# Replacements in a minibinder against Neisseria glutaredoxin

The target is glutaredoxin from Neisseria: MPNLYFYSSLCPDTPPFDAALQELGVEYEAIDITESMANLKRFLQVRDTADAYASRRGTLSVGVPVLITDDGDYVFMPDELKACFSQ

Starting binder: GLSLKEIIEKFKKLVKEQIESIPDEEIKKKLKEILKILDKIEKEDNKEKKKKKLEYLIHEEIMEVLAEPDLEKRDELAKELFELKEELKKEVKQ

This is the structural model for those sequences.
């Protein structure tokens, strides 16, 4: 399974996250959750069930941008991306 | 298709519906701010600016719908907002 990148172009955290992904050469499938209902549904399947989102459910804390690695790790911060993918 | 005025009125209706269902007062305050922004957008004379501001605000509201505790209501509100986004796209193509 590819790495999955859920984001919204509205989120102010997206530009620095994008920059880190590009710098590190991470490959992923990008899903803009505000582009379509289908994209939002893909995200909600994760947000509704994953332990990583337990504290965010029912709050204004949406939980994007996020990279979900092919190993199943949830990376919410650009600095964490650098730790995960730096060679 | 819907006019920009009709899109704004439907948008206001959806936001008011969420305000009525949300128990958290801080979330209600944020939603009431969206209504104030919609009033300002309605008064915007430049059609292109009005459309851009509406698109931005629809996207913001989609994200705020995720705070809705009733998951079935959350999904229905999100669906309605994406339908408004599609109506707005039709207006732009005119």
């Amino acid at each position: 399974m590819p790495n999955l990148y859920f984001y919204s172009s509205l989120c102010p955290d997206t530009p620095p996250f994008d920059a880190a992904l590009q710098e590190l050469g991470v490959e992923y499938e990008a899903i803009d959750i505000t582009e379509s209902m289908a994209n939002l549904k893909r995200f909600l399947q994760v947000r509704d069930t994953a332990d990583a989102y337990a504290s965010r459910r029912g709050t204004l804390s949406v939980g994007v941008p996020v990279l979900i690695t092919d190993d199943g790790d949830y990376v919410f911060m650009p600095d964490e991306l650098k730790a995960c993918f730096s060679q | 298709g819907l006019s920009l005025k009709e899109i704004i009125e439907k948008f206001k209706k959806l936001v008011k519906e969420q305000i009525e269902s949300i128990p958290d007062e801080e979330i209600k305050k944020k939603l009431k701010e969206i209504l104030k922004i919609l009033d300002k957008i309605e008064k915007e004379d430049n059609k292109e600016k009005k459309k851009k501001k509406l698109e931005y605000l629809i996207h913001e509201e989609i994200m705020e719908v995720l705070a809705e505790p009733d998951l079935e209501k959350r999904d229905e509100l999100a669906k309605e907002l994406f339908e408004l986004k599609e109506e707005l796209k039709k207006e732009v193509k005119q």

All structures and outcomes here come from comparing computer predictions, not from measurements.

## E64D/R74K/A78G

Basically, E64D/R74K/A78G pushes predicted binding sharply downward from the starting design. Originally, binder E64 rests on target L60, A78 on target M37, and R74 on target L44 while forming a salt bridge with target D48. The mutant cannot be placed reliably, perhaps because three shorter side chains give up too much contact. The starting design stays.

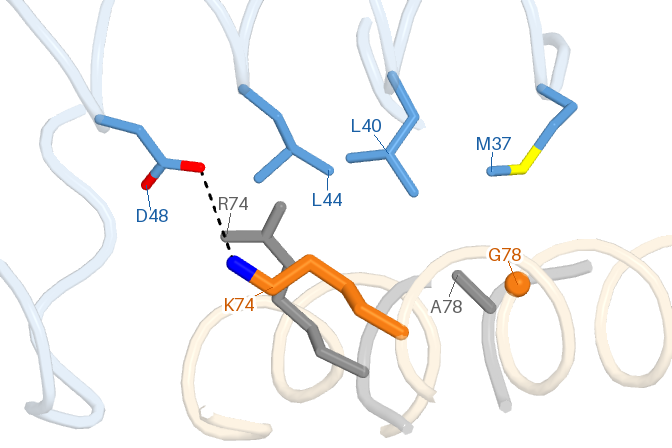
R74K and A78G near target M37, L40, L44 and D48, with old side chains gray, new ones orange and target residues blue. Only one of the repeated predictions is pictured each time, with dashes for its possible hydrogen bonds; a bond that most other predictions lack is treated as absent in the text.

## H59M/I62R/R74F

In the H59M/I62R/R74F variant, the modelled interaction is greatly weakened. No trustworthy arrangement emerges, so the reasons are guesses: phenylalanine cannot keep the salt bridge to target D48, and arginine puts a charge where binder I62 grazed target T34 and hydrophobic L40. The mutant is dropped.

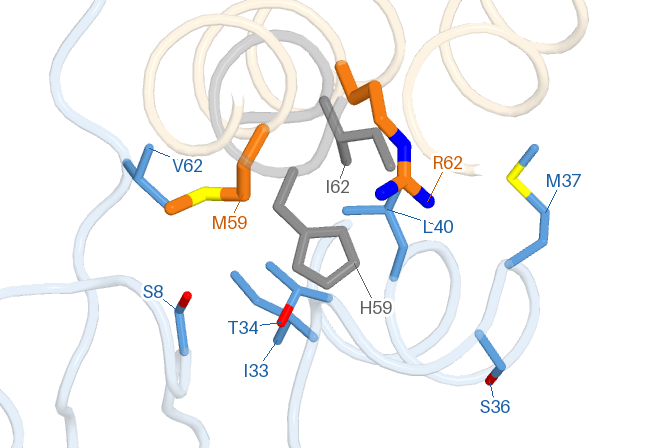
I62R and H59M with nearby target residues, including T34 and L40.

## H59I/E64V/A67G

The verdict on H59I/E64V/A67G is improved predicted binding, making this the best design so far. On helix 3, I59 keeps the contacts with target L10 and T34, V64 stays against target L60, and G67 only skims the target's G58–L60 loop. Binder E26 now reaches target L60, and K89 pairs with target E35, while K85 loses its hydrogen bonds to the target backbone. Nonpolar side chains plausibly suit the two target leucines better, though no replacement is tested alone.

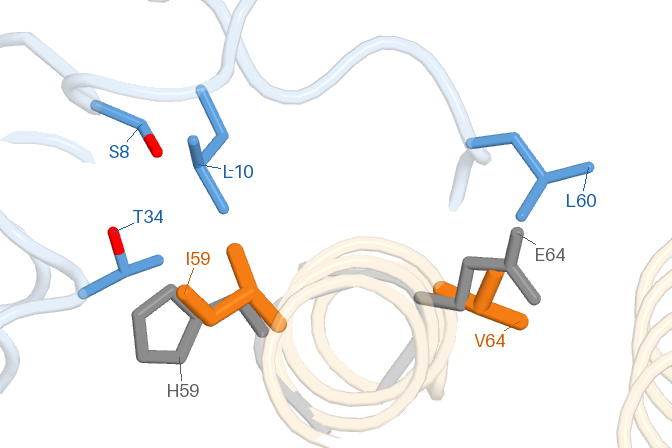
H59I and E64V beside target S8, L10, T34 and L60.

## E26V/G67L/K85L

Basically, E26V/G67L/K85L pushes computed binding downward, so it is not kept. Binder V26 still meets target L60, and L67 settles against target L60 and V62, but L85 has no stable partner. Binder V64 loses target L60, L66 its backbone hydrogen bond to target R47, and K89 its salt bridge. The bulkier residue at 67 may displace its neighbours.

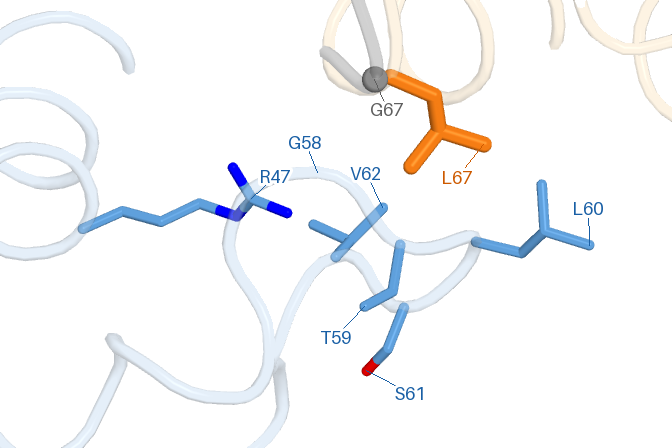
G67L beside target R47 and the G58–V62 stretch.

## M63F/F82D

In the M63F/F82D variant, the predicted interaction is much weaker, and neither replacement survives. Binder F63 adds contacts with target S8 and I33. On helix 4, however, F82 covered target T34, S36, M37 and L40, whereas D82 reaches only M37, which binder A78 no longer touches. A small carboxylate is probably a poor substitute for a ring on this partly hydrophobic patch.

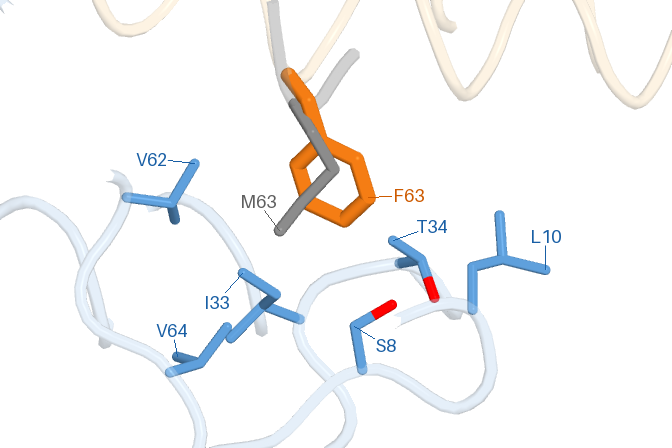
M63F among target S8, L10, I33, T34, V62 and V64.

## D24K/L66I

The verdict on D24K/L66I is improved binding in the model, and both replacements carry forward. Binder D24, in a loop, had no lasting contact, while K24 hydrogen-bonds to the backbone of target G58. I66 keeps leucine's contacts with target L40, L44 and V62 and its backbone hydrogen bond to target R47, and also nestles against that arginine. Binder E60 picks up target L10. Lysine's reach, isoleucine's shape or both could be responsible.

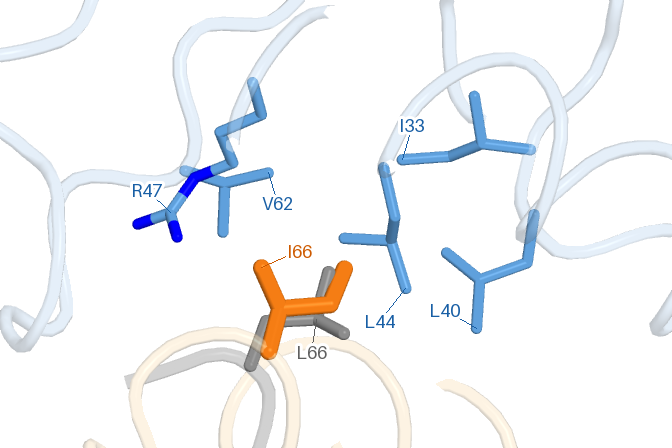
L66I among target I33, L40, L44, R47 and V62.

## I62L/F82L

Basically, I62L/F82L lowers expected binding and is set aside. Binder L62 touches target T34 just as isoleucine did, but L82 retains only target M37 from the ring's broad footprint. Binder M63 also loses target T34, and A78 loses target M37. Being hydrophobic is apparently not enough at 82.

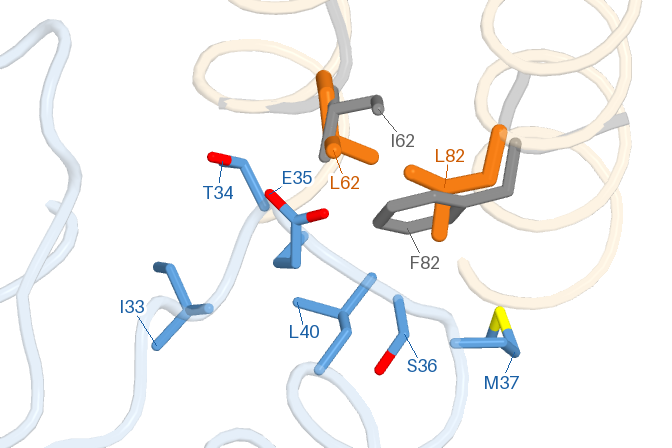
F82L and I62L beside target I33–M37 and L40.

## I59Q/K89M

In the I59Q/K89M variant, the predicted interaction is roughly preserved, and the best design so far stands. Binder Q59 still lies against target L10 and T34, suggesting that this site tolerates a polar side chain. M89 gives up a marginal contact with target E35. Elsewhere, binder K85 gains a hydrogen bond to the target T34 backbone while E60 leaves target L10, changes that may offset each other.

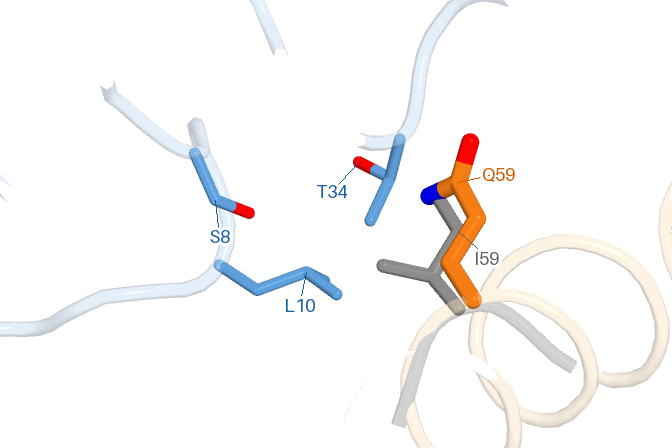
I59Q beside target S8, L10 and T34.

## K24F/I66L/D75E

The verdict on K24F/I66L/D75E is greatly reduced predicted binding, so it is discarded. Binder F24 touches target G58 without lysine's hydrogen bond, and L66 stops packing against target R47, although its backbone bond remains. A new salt bridge from binder E75 to target K41 seems unable to compensate.

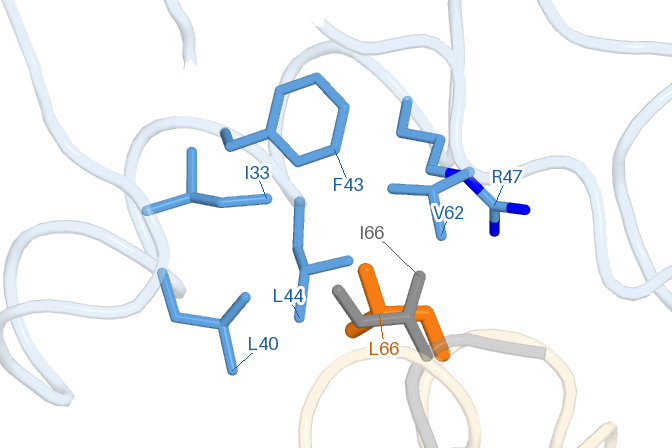
I66L among target I33, L40, F43, L44, R47 and V62.

## K24E/I66L/F82Y

Basically, K24E/I66L/F82Y sends modelled binding far downward, and nothing is kept. Binder E24 loses target G58, and L66 again loses its packing against target R47. Y82 keeps most of the ring's contacts and hydrogen-bonds to the target I33 backbone, while binder E60 and M63 release target L10 and S8, respectively. The overlap with the previous mutant points toward positions 24 and 66, without clearing tyrosine.

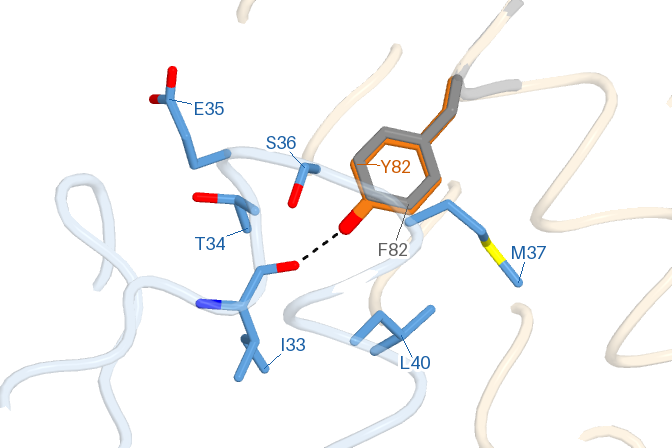
F82Y beside target I33–M37 and L40.

## I59T/R74T/F82W

In the I59T/R74T/F82W variant, the computed interaction is severely weakened, and the mutant is dropped. Binder T59 loses target L10, T74 loses target L44 and D48, and W82 misses target L40. The binder shifts and finds other contacts, but these apparently cannot replace what the short threonines and larger ring give up.

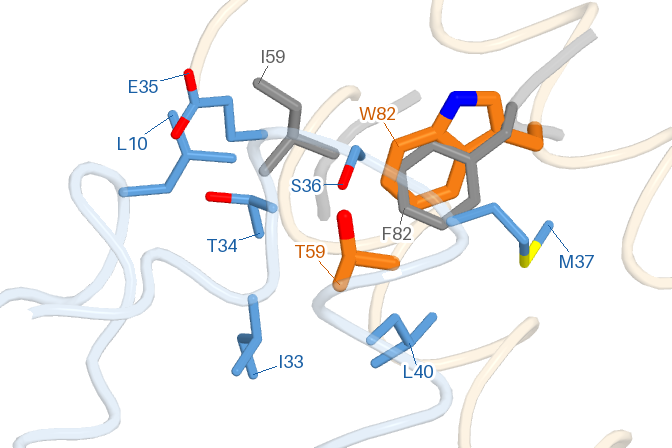
F82W and I59T near target L10, I33–M37 and L40.

## I66F/F82L/K85G

The verdict on I66F/F82L/K85G is far poorer predicted binding, so it goes no further. The model finds no dependable placement. Phenylalanine may be too large for the space binder I66 fills among target L40, L44, R47 and V62. F82L has already appeared in a weaker mutant, and glycine could loosen helix 4.

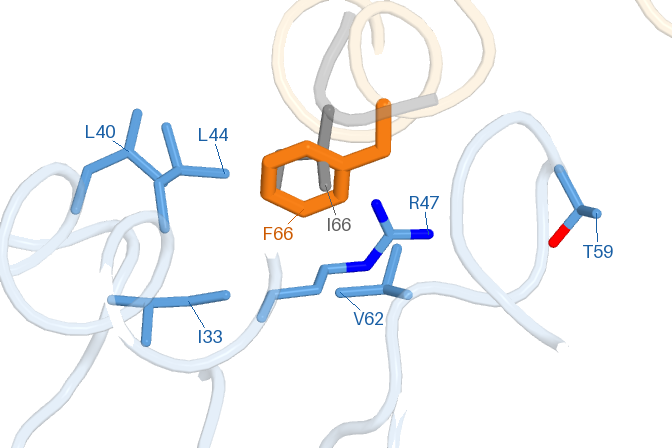
I66F among target I33, L40, L44, R47, T59 and V62.

## P23K/Y56K/E61A

Basically, P23K/Y56K/E61A pushes predicted binding upward, and it becomes the best design so far. On helix 3, K56 leans on target L10, which Y56 was no longer holding. Lysine's long hydrocarbon stem can suit such a contact. Binder positions 23 and 61 have no consistent target partner before or after, so the contacts do not explain any contribution they make.

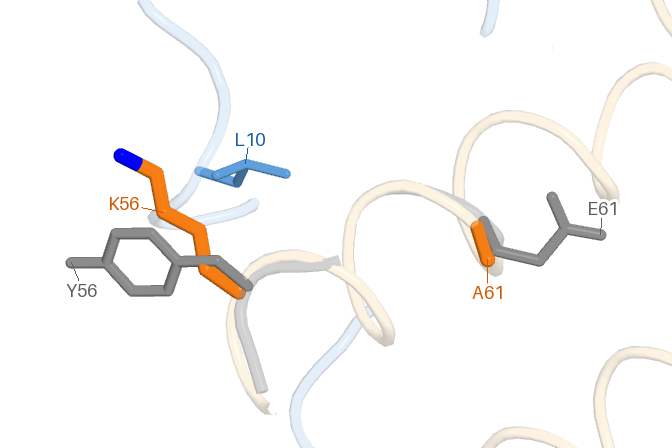
Y56K and E61A with target L10.

## I66V/F82M/K85L

In the I66V/F82M/K85L variant, the expected interaction is much weaker, and none of the three is retained. Binder V66 keeps target R47 and V62 and gains L60, but loses L40 and L44. M82 lets go of target T34 and E35, as does L85. Contacts also reshuffle along helix 3. Smaller side chains at 66 and 82 probably leave the hydrophobic centre underfilled.

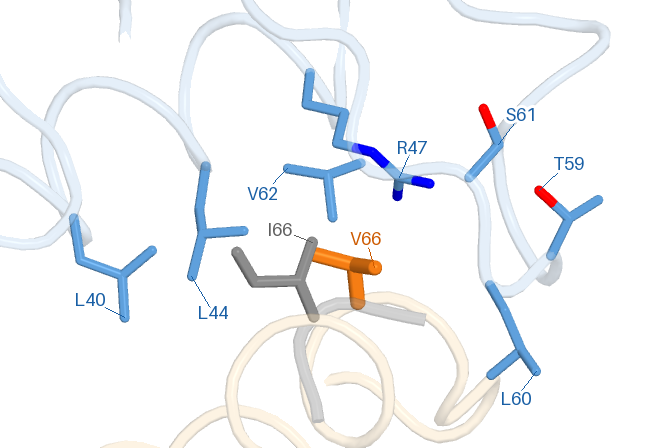
I66V near target L40, L44, R47 and T59–V62.

## E26D/E60R/R74Q

The verdict on E26D/E60R/R74Q is sharply reduced computed binding, and it is not adopted. Binder D26 still meets target L60, but R60 only brushes target L10. Q74 grazes target L44 and lacks the salt bridge to target D48. That loss is a plausible cause, even though binder D75 gains a bridge to target K41.

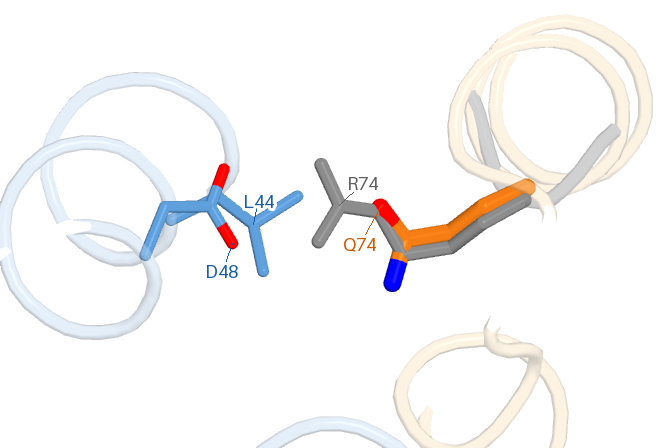
R74Q beside target L44 and D48.

## M63A/R74E/F82Y

Basically, M63A/R74E/F82Y drives predicted binding steeply downward, so it is discarded. With no reliable complex, the explanation is tentative. Alanine is probably too short to replace binder M63 against target S8, T34 and V62, and E74 would face the like charge of target D48.

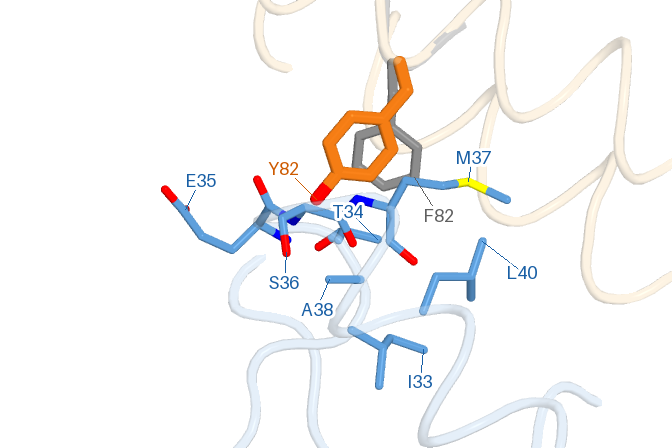
F82Y laid onto the earlier design's pose, beside target I33–A38 and L40.

## E60Y/M63V/R74Y

In the E60Y/M63V/R74Y variant, the modelled interaction is greatly weakened, and the best design so far stands. The binder's placement is again uncertain. Valine lacks methionine's reach, Y74 cannot form a salt bridge with target D48, and Y60 adds bulk near target L10. Any of these might contribute.

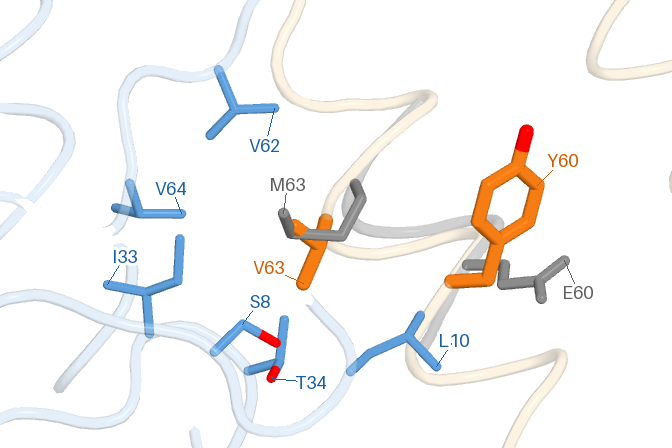
M63V and E60Y laid onto the earlier design's pose, near target S8, L10, T34 and V62.

## The final design: P23K/D24K/Y56K/H59I/E61A/E64V/L66I/A67G

The overall best design, predicted to bind far better than the start, is: GLSLKEIIEKFKKLVKEQIESIKKEEIKKKLKEILKILDKIEKEDNKEKKKKKLEKLIIEAIMVVIGEPDLEKRDELAKELFELKEELKKEVKQ

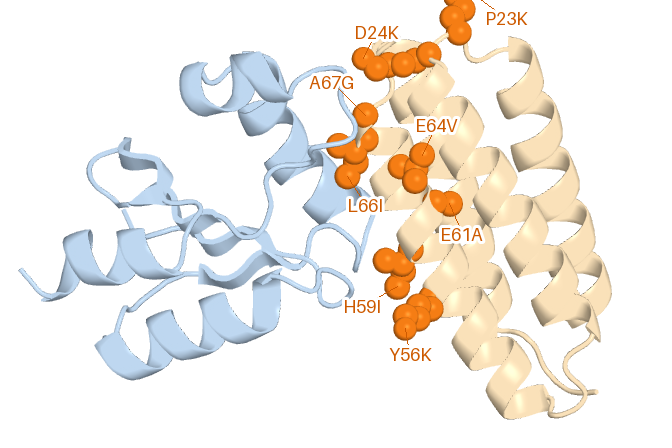
The final complex, with the target pale blue, the binder pale orange and side chains that differ from the start as orange spheres.

The predictions favor a hydrophobic centre on binder helices 3 and 4: a long M63 against target S8, T34 and V62, a branched I66 among target L40, L44, R47 and V62, and an aromatic F82 across target T34–M37 and L40. Beside these, small A78 meets target M37, and R74 both lies along target L44 and pairs with target D48. Every mutant replacing R74 fares far worse, though each carries other replacements too.

Around the edge, they favor a hydrogen-bond donor at binder position 24 for the target G58 backbone, hydrocarbon surface at 56 and 59 for target L10, and a nonpolar V64 for target L60. Binder K89 pairs with target E35 but looks dispensable.

The combined replacements suggest avoiding bulk at binder position 67, charge at 62, short side chains at 63, a smaller or larger residue at 66, and the loss of K24, R74 or F82.